# Recognizing a helix and loop on a Myxococcota DNA-binding domain

A binder at this site must satisfy two kinds of surface: a helix, where small alanines lie among polar side chains, and a loop that presents backbone groups, a proline, a histidine and an arginine. The helix calls for a fit in shape, while the loop needs well-placed polar partners to replace the water it gives up. The target is a methylated-DNA-[protein]-cysteine S-methyltransferase DNA binding domain-containing protein from Myxococcota, and the binder is a 70-residue minibinder.

Target sequence: MTPLAHEIYRQLLRHIRANKHSITYAELAAAVSKKLPTHQRSTTFHAALGEVTAACRAAELPCLPAIVWSAAAHRPSSGYYSIAHPRARTEKSQLEAWEREHASVVRDTARFPPTL

Starting binder: SDEEIVKEWVDSFKESIDLMTDASEETLRAFMEVFLRDAFPIEPNLSEEARKKLAELVKKAFEERVRAMQ

This is the structural model for those sequences.
């Protein structure tokens, strides 16, 4: 994973280990920016977040980025769905898949290694 | 419009630095530089005048935040 993706992973892991089960894209980008400047609207930020999603999937872990969402839309971005749930094509199936993934992340917090 | 797009980006910058409550001036400056570098490819149709205005307003917001930290 790129350095930005590693920092995203570290911040997300810290967040869920503190029993915080959601974070917005803006909040995540701000937390990451203290070490690696990035912005929630940046294509490099979303690409790196996608790397984390893909790395979790490859490690047979729940997709940790399922805890990241848009406050305005109350759901993850389309980029999350394209990687984590590529077969979920309707709004209903996407929300159901996301809810299951989010629950798995929360349940399986102890399974996430310090680094991927 | 260009004016509406500029306002949205400036507001987004202000939100971002407000969320960075403990960041140093050095960190905020680096963030500002990355923010401006990244905004322009996303908005390829902004006029040169609007791009200059966006950079001016973002820099002004950064300077106001730095002054507020003293």
């Amino acid at each position: 994973m790129t350095p930005l993706a590693h920092e995203i992973y570290r911040q997300l892991l810290r967040h869920i280990r503190a029993n915080k089960h959601s974070i917005t894209y803006a909040e995540l980008a701000a937390a990451v920016s203290k070490k690696l400047p990035t912005h929630q609207r940046s294509t490099t930020f979303h690409a790196a977040l996608g790397e984390v999603t893909a790395a979790c999937r490859a490690a047979e872990l729940p997709c940790l980025p399922a805890i990241v969402w848009s406050a305005a839309a109350h759901r993850p971005s389309s980029g999350y769905y394209s990687i984590a749930h590529p077969r979920a094509r309707t709004e209903k199936s996407q929300l159901e898949a996301w809810e299951r993934e989010h629950a798995s992340v929360v349940r399986d917090t102890a399974r996430f290694p310090p680094t991927l | 419009s260009d004016e509406e797009i500029v306002k949205e980006w400036v507001d987004s910058f202000k939100e971002s630095i407000d969320l960075m409550t403990d960041a140093s001036e050095e960190t905020l400056r680096a963030f500002m530089e990355v923010f401006l570098r990244d905004a322009f490819p996303i908005e390829p149709n902004l006029s040169e005048e609007a791009r200059k205005k966006l950079a001016e307003l973002v820099k002004k917001a950064f300077e106001e935040r730095v002054r507020a930290m003293q």

All structures and binding effects here are computed, not measured, and may be mistaken.

Initially, the binder's first helix places W9 against target R41, S12 and S16 in hydrogen bonds with target H39, and L19 on target A26, E27 and A30. M20, in the following loop, rests on target A30 and S33. The second helix covers the target loop with F31, V34 and F35, and D38 hydrogen-bonds to target S42.

Each variant is compared with the parent sequence, the best design up to that point. Residues belong to the binder unless labelled as the target's.

## F31->W/V34->H/P41->G

This variant is predicted to strengthen binding greatly and becomes the parent sequence. F31 only packed against target S33, T38 and H39, whereas W31 hydrogen-bonds to target S33 and the T38 backbone while lying against P37 and H39. H34 keeps valine's contact with target P37 and adds a hydrogen bond to its backbone. Position 41 makes no lasting contact either way.

Elsewhere, E8 gains a salt bridge to target R41, S12 meets that arginine, and E15 reaches target A26. The contacts of L19 with target A30, M20 with target S33 and D38 with target S42 lapse. Rings bearing NH groups plausibly suit an exposed backbone, though no substitution can be credited alone.

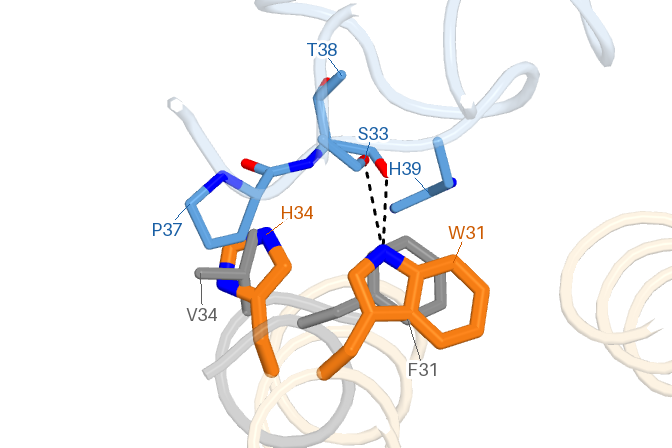
F31->W and V34->H beside target S33, P37, T38 and H39, with old side chains gray, new ones orange and target residues blue. Dashes in these pictures mark polar contacts in a single prediction; the text goes by what most predictions agree on, which may be fewer bonds.

## S12->H/W31->H/D38->H

The calculation strongly disfavors these histidines and finds no reliable binding arrangement. In the parent sequence, S12 touches target R41, W31 spans target S33 and the loop, and D38 hydrogen-bonds to target H39. Histidine is larger than serine, smaller than tryptophan and lacks aspartate's negative charge, so any of these fits could suffer.

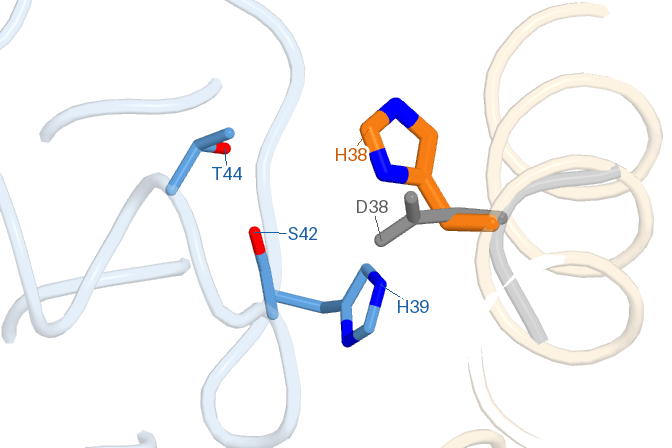
D38->H overlaid on the parent pose, with target H39, S42 and T44.

## W31->V/F35->Y/I42->Q

Predicted binding weakens sharply, and the binder's placement becomes uncertain. Valine cannot reproduce the reach or hydrogen bonding of W31, a plausible cost. Tyrosine also adds a hydroxyl where F35 lay against target H39, while I42 only grazed the target.

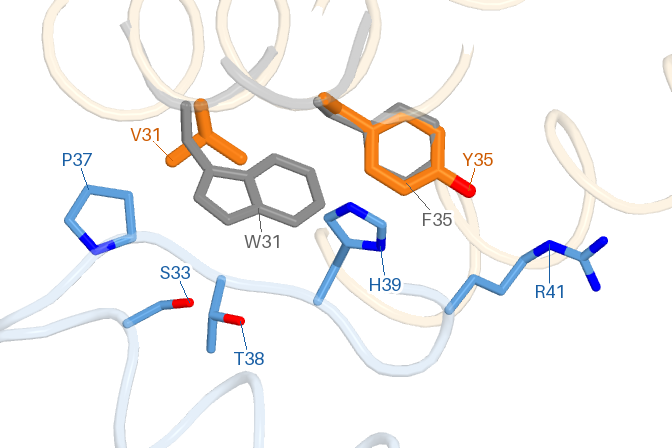
W31->V and F35->Y overlaid on the parent pose, with target S33, P37, T38, H39 and R41.

## L19->F

This single substitution is strongly disfavored by the calculation. Phenylalanine touches target A26 and E27 just as leucine does, so the contacts do not explain the loss. One possibility is that a large, rigid ring sits poorly this close to the target helix.

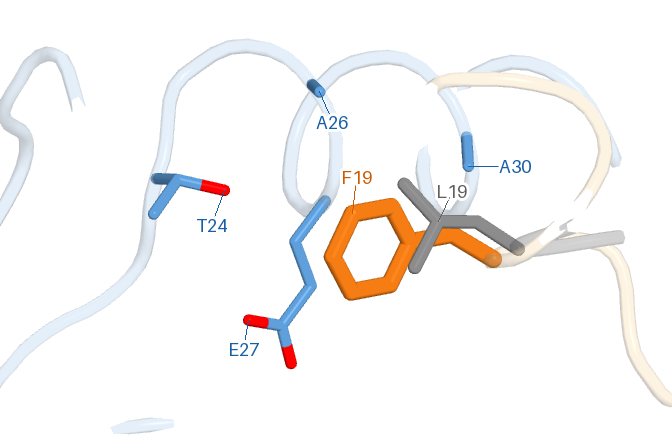
L19->F with target T24, A26, E27 and A30.

## W9->E/E15->M/I42->L

Binding is predicted to be much weaker, with no dependable model of the complex. W9 laid a broad ring against target H39 and R41, which glutamate cannot imitate despite a charge complementary to arginine. Methionine forfeits the hydrogen bond from E15 to target Q40. The change at peripheral position 42 is chemically milder.

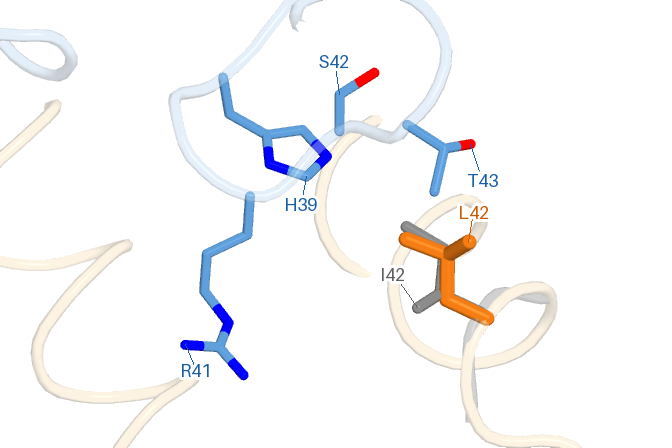
I42->L overlaid on the parent pose, with target H39, R41, S42 and T43.

## E15->M/L19->N/F35->R

The calculation heavily disfavors this combination and leaves its docking unresolved. Polarity is reversed at each site: E15, the partner of target Q40, becomes nonpolar, while L19 on the target helix and F35 on target H39 become polar. Arginine may also be unwelcome near target R41.

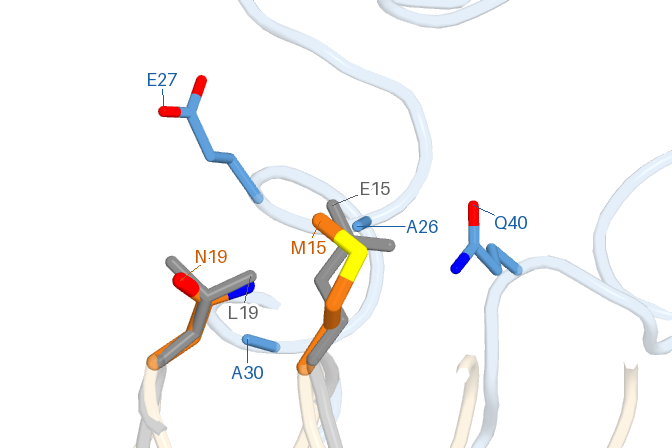
L19->N and E15->M overlaid on the parent pose, with target A26, E27, A30 and Q40.

## L19->V/H34->V/D38->H

A large loss of binding is predicted, and the new contacts cannot be trusted. Valine cannot make the hydrogen bond from H34 to the backbone of target P37, and histidine replaces the carboxylate that engaged target H39. Both could loosen the hold on the loop, while V19 offers less reach toward the target helix.

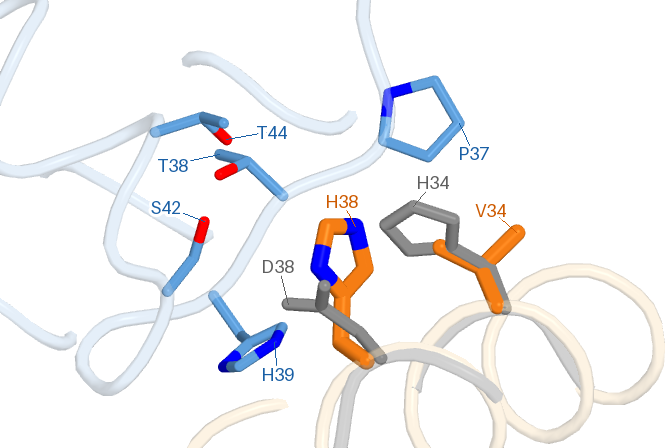
D38->H and H34->V overlaid on the parent pose, with target P37, T38, H39, S42 and T44.

## E8->A/S12->A/D38->T

These substitutions are strongly disfavored, and the calculation settles on no clear orientation. They remove the E8 salt bridge to target R41, the serine hydroxyl beside it and the acidic partner of target H39. Alanine's preference for helices apparently cannot compensate.

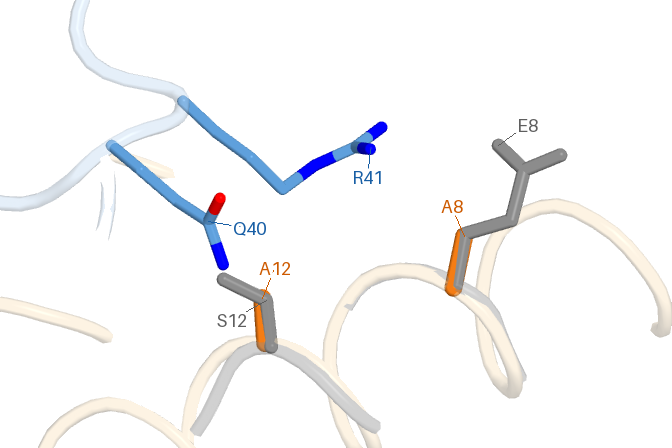
S12->A and E8->A overlaid on the parent pose, with target Q40 and R41.

## E8->I/E15->Q/I42->V

Modelled binding falls steeply, without a credible bound structure. Isoleucine cannot pair with target R41 as E8 did. Glutamine could still hydrogen-bond to target Q40 but lacks the charge of E15, and V42 trims a marginal contact. The lost negative charge is a reasonable suspect.

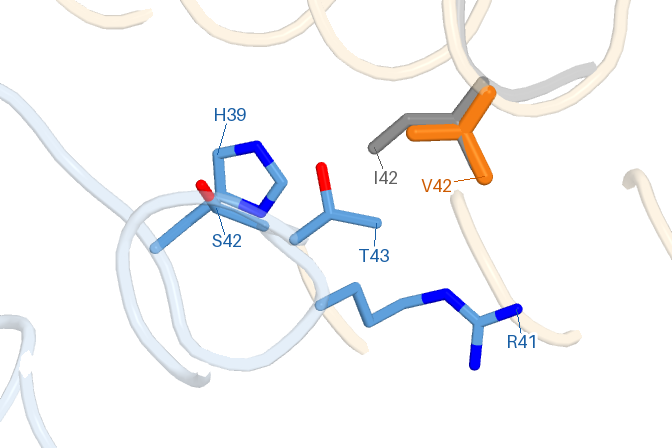
I42->V overlaid on the parent pose, with target H39, R41, S42 and T43.

## D18->E

Lengthening this first-helix side chain is predicted to strengthen binding, and the variant becomes the parent sequence. Neither residue touches the target consistently, so contacts offer no explanation. Glutamate generally suits helices better than aspartate and may steady the segment carrying E15 and L19.

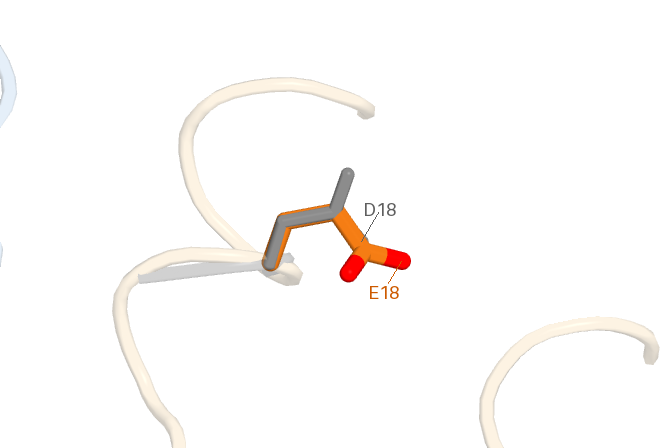
D18->E, with no target residue close enough to be drawn.

## W9->Q/L19->K/D38->H

The calculation disfavors this variant by a wide margin and cannot place it reliably. Glutamine removes the aromatic face against target H39 and R41, and the carboxylate at position 38 is lost. Lysine might in principle pair with target E27, which L19 touched, but no benefit emerges in this combination.

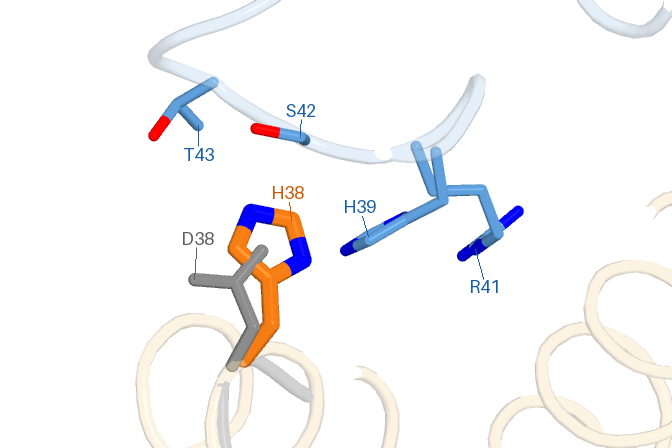
D38->H overlaid on the parent pose, with target H39, R41, S42 and T43.

## E8->V/L19->A/I42->L

This set is predicted to weaken binding greatly. V8 still touches target R41 but forms no salt bridge. A19 retains target E27 and loses A26, L42 only brushes target T43 where isoleucine packed, and W31 slips off target P37. The missing ion pair may matter, although these losses cannot be separated.

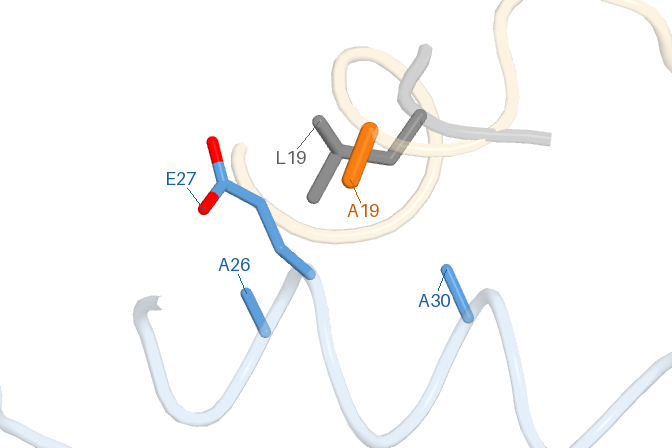
L19->A with target A26, E27 and A30.

## L19->V/D38->E/E43->D

Though chemically conservative, these changes are strongly disfavored, and the modelled arrangement is doubtful. E38 keeps the charge that faced target H39 but extends it farther, while V19 brings branching nearer the backbone opposite target A26 and E27. E43 scarcely reached target R41. The result suggests that geometry matters as well as chemical class.

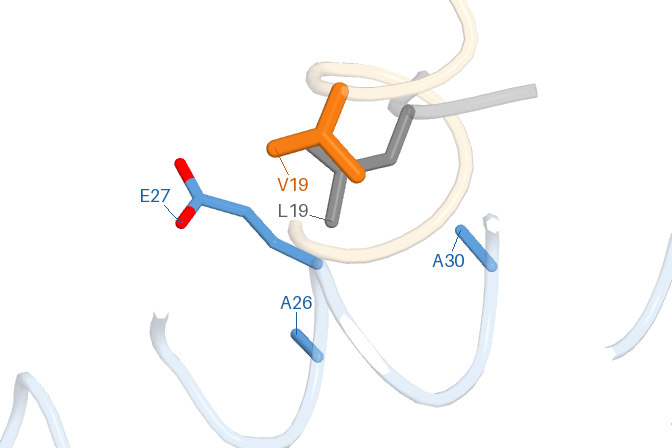
L19->V with target A26, E27 and A30.

## E8->D/E15->D/L19->Q

Predicted binding is far weaker, and no trustworthy interface forms. Both acids keep their charge but shorten, perhaps falling short of target R41 and Q40 or destabilizing the binder's first helix. Glutamine meanwhile puts an amide where leucine met target A26 and E27.

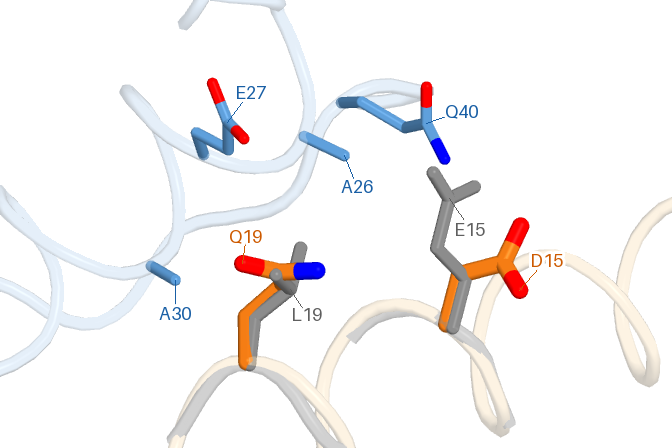
L19->Q and E15->D overlaid on the parent pose, with target A26, E27, A30 and Q40.

## S12->D/W31->F/H34->V

The calculation disfavors this variant, though less severely. With the starting residues restored at 31 and 34, the hydrogen bonds to target S33 and the loop backbone disappear. F31 only skims the surface, while V34 still rests on target P37. D12 hydrogen-bonds to target H39 and Q40, whereas serine bonded to Q40 and touched R41.

E8 loses its salt bridge, and E15 leaves target A26 and Q40. New packing of L19, M20 and T27 on target A30, S33 and K34, respectively, apparently does not repay these losses.

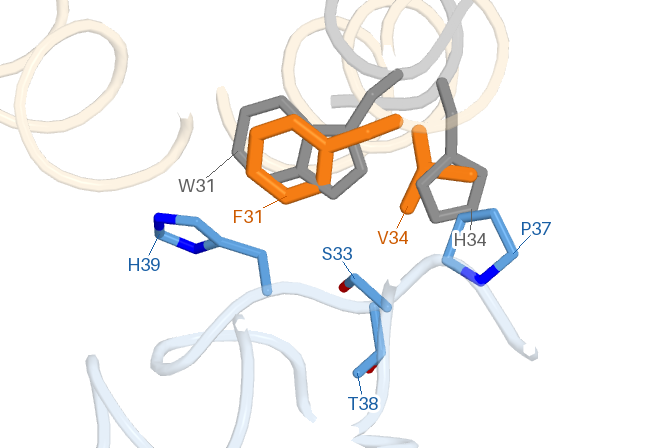
W31->F and H34->V with target S33, P37, T38 and H39.

## S12->H/E15->T/D38->S

A steep decline in binding is predicted, with the binder's position left undetermined. S12 and E15 both hydrogen-bonded to target Q40, and D38 to target H39. The replacements can all form hydrogen bonds, but their different lengths and loss of charge may spoil those pairings.

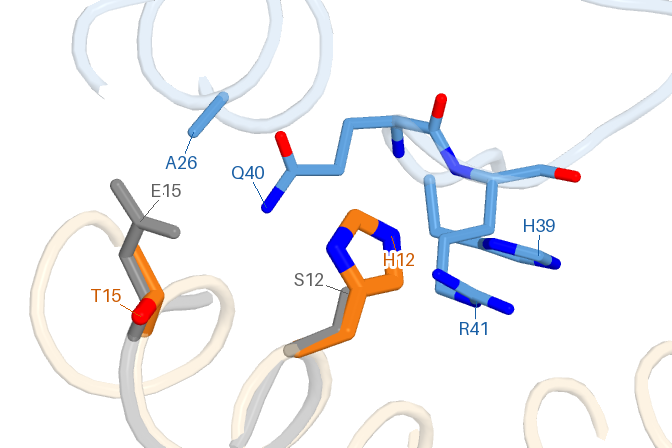
S12->H and E15->T overlaid on the parent pose, with target A26, H39, Q40 and R41.

## L19->A/M20->F/T27->Q

This variant is favored by the calculation and becomes the parent sequence. A19 preserves leucine's contacts with target A26 and E27, and F20 settles onto target A30 and S33, which methionine only grazed. Position 27 has no persistent contact before or after. W31 gives up its hydrogen bond to target S33 and its packing on target P37 and H39, but keeps the backbone bond to T38.

A small residue beside a large ring may fit the target helix better. L19->A also appeared in a strongly disfavored variant, so its value may depend on its companions, and no substitution here is isolated.

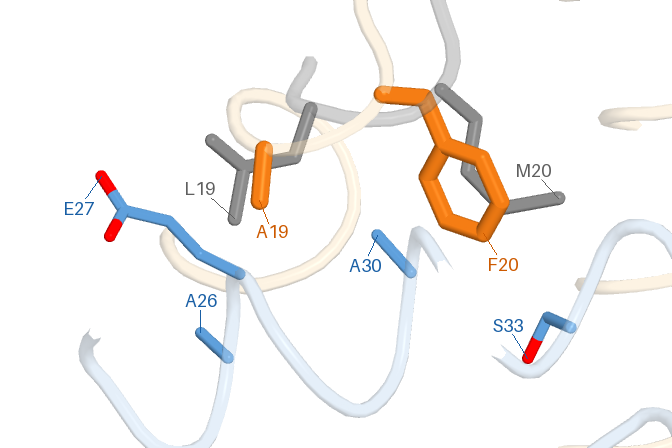
L19->A and M20->F with target A26, E27, A30 and S33.

## F20->S/F35->Y/E43->F

These substitutions are predicted to weaken binding severely and yield no convincing complex. Serine removes the ring covering target A30 and S33, tyrosine alters the group against target H39, and phenylalanine replaces an acid at the fringe of target R41. Lost packing at position 20 is a plausible cause, though both variants containing Y35 fare poorly.

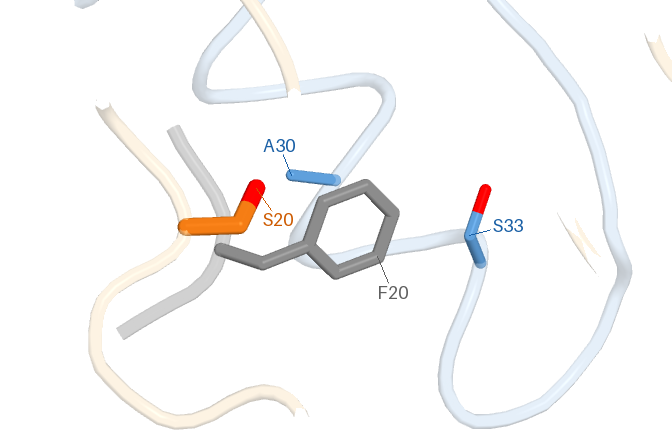
F20->S overlaid on the parent pose, with target A30 and S33.

## What the target asks of a binder

The best design carries D18->E/L19->A/M20->F/T27->Q/F31->W/V34->H/P41->G. It is predicted to bind far more strongly than the starting binder, with a confidently modelled interface.

Final binder: SDEEIVKEWVDSFKESIEAFTDASEEQLRAWMEHFLRDAFGIEPNLSEEARKKLAELVKKAFEERVRAMQ

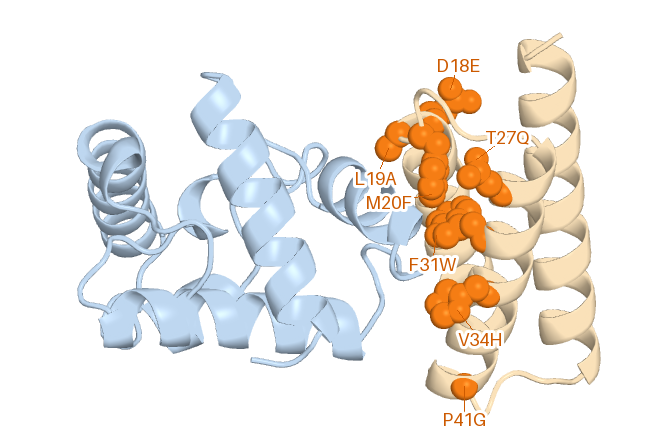
The final complex, with the target pale blue, the binder pale orange and side chains that differ from the start as orange spheres.

Along the target loop, the predictions favor rings that can donate hydrogen bonds: W31 for the backbone of target T38 and H34 for that of target P37. They favor keeping aromatic W9 against target H39 and R41, and F35 against target H39. The accompanying polar partners are E8 for target R41, D38 for target H39, and S12, E15 and S16 for target Q40.

On the target helix, the calculation prefers small A19 at target A26 and E27 together with aromatic F20 over target A30 and S33. Just outside the interface, it prefers glutamate to aspartate at position 18.

The predictions argue against phenylalanine at 19, the only disfavored substitution tested alone. Less directly, since the evidence comes from combinations, they discourage shrinking the rings at 9, 20, 31 and 34, and neutralizing or resizing the acids at 8, 15 and 38.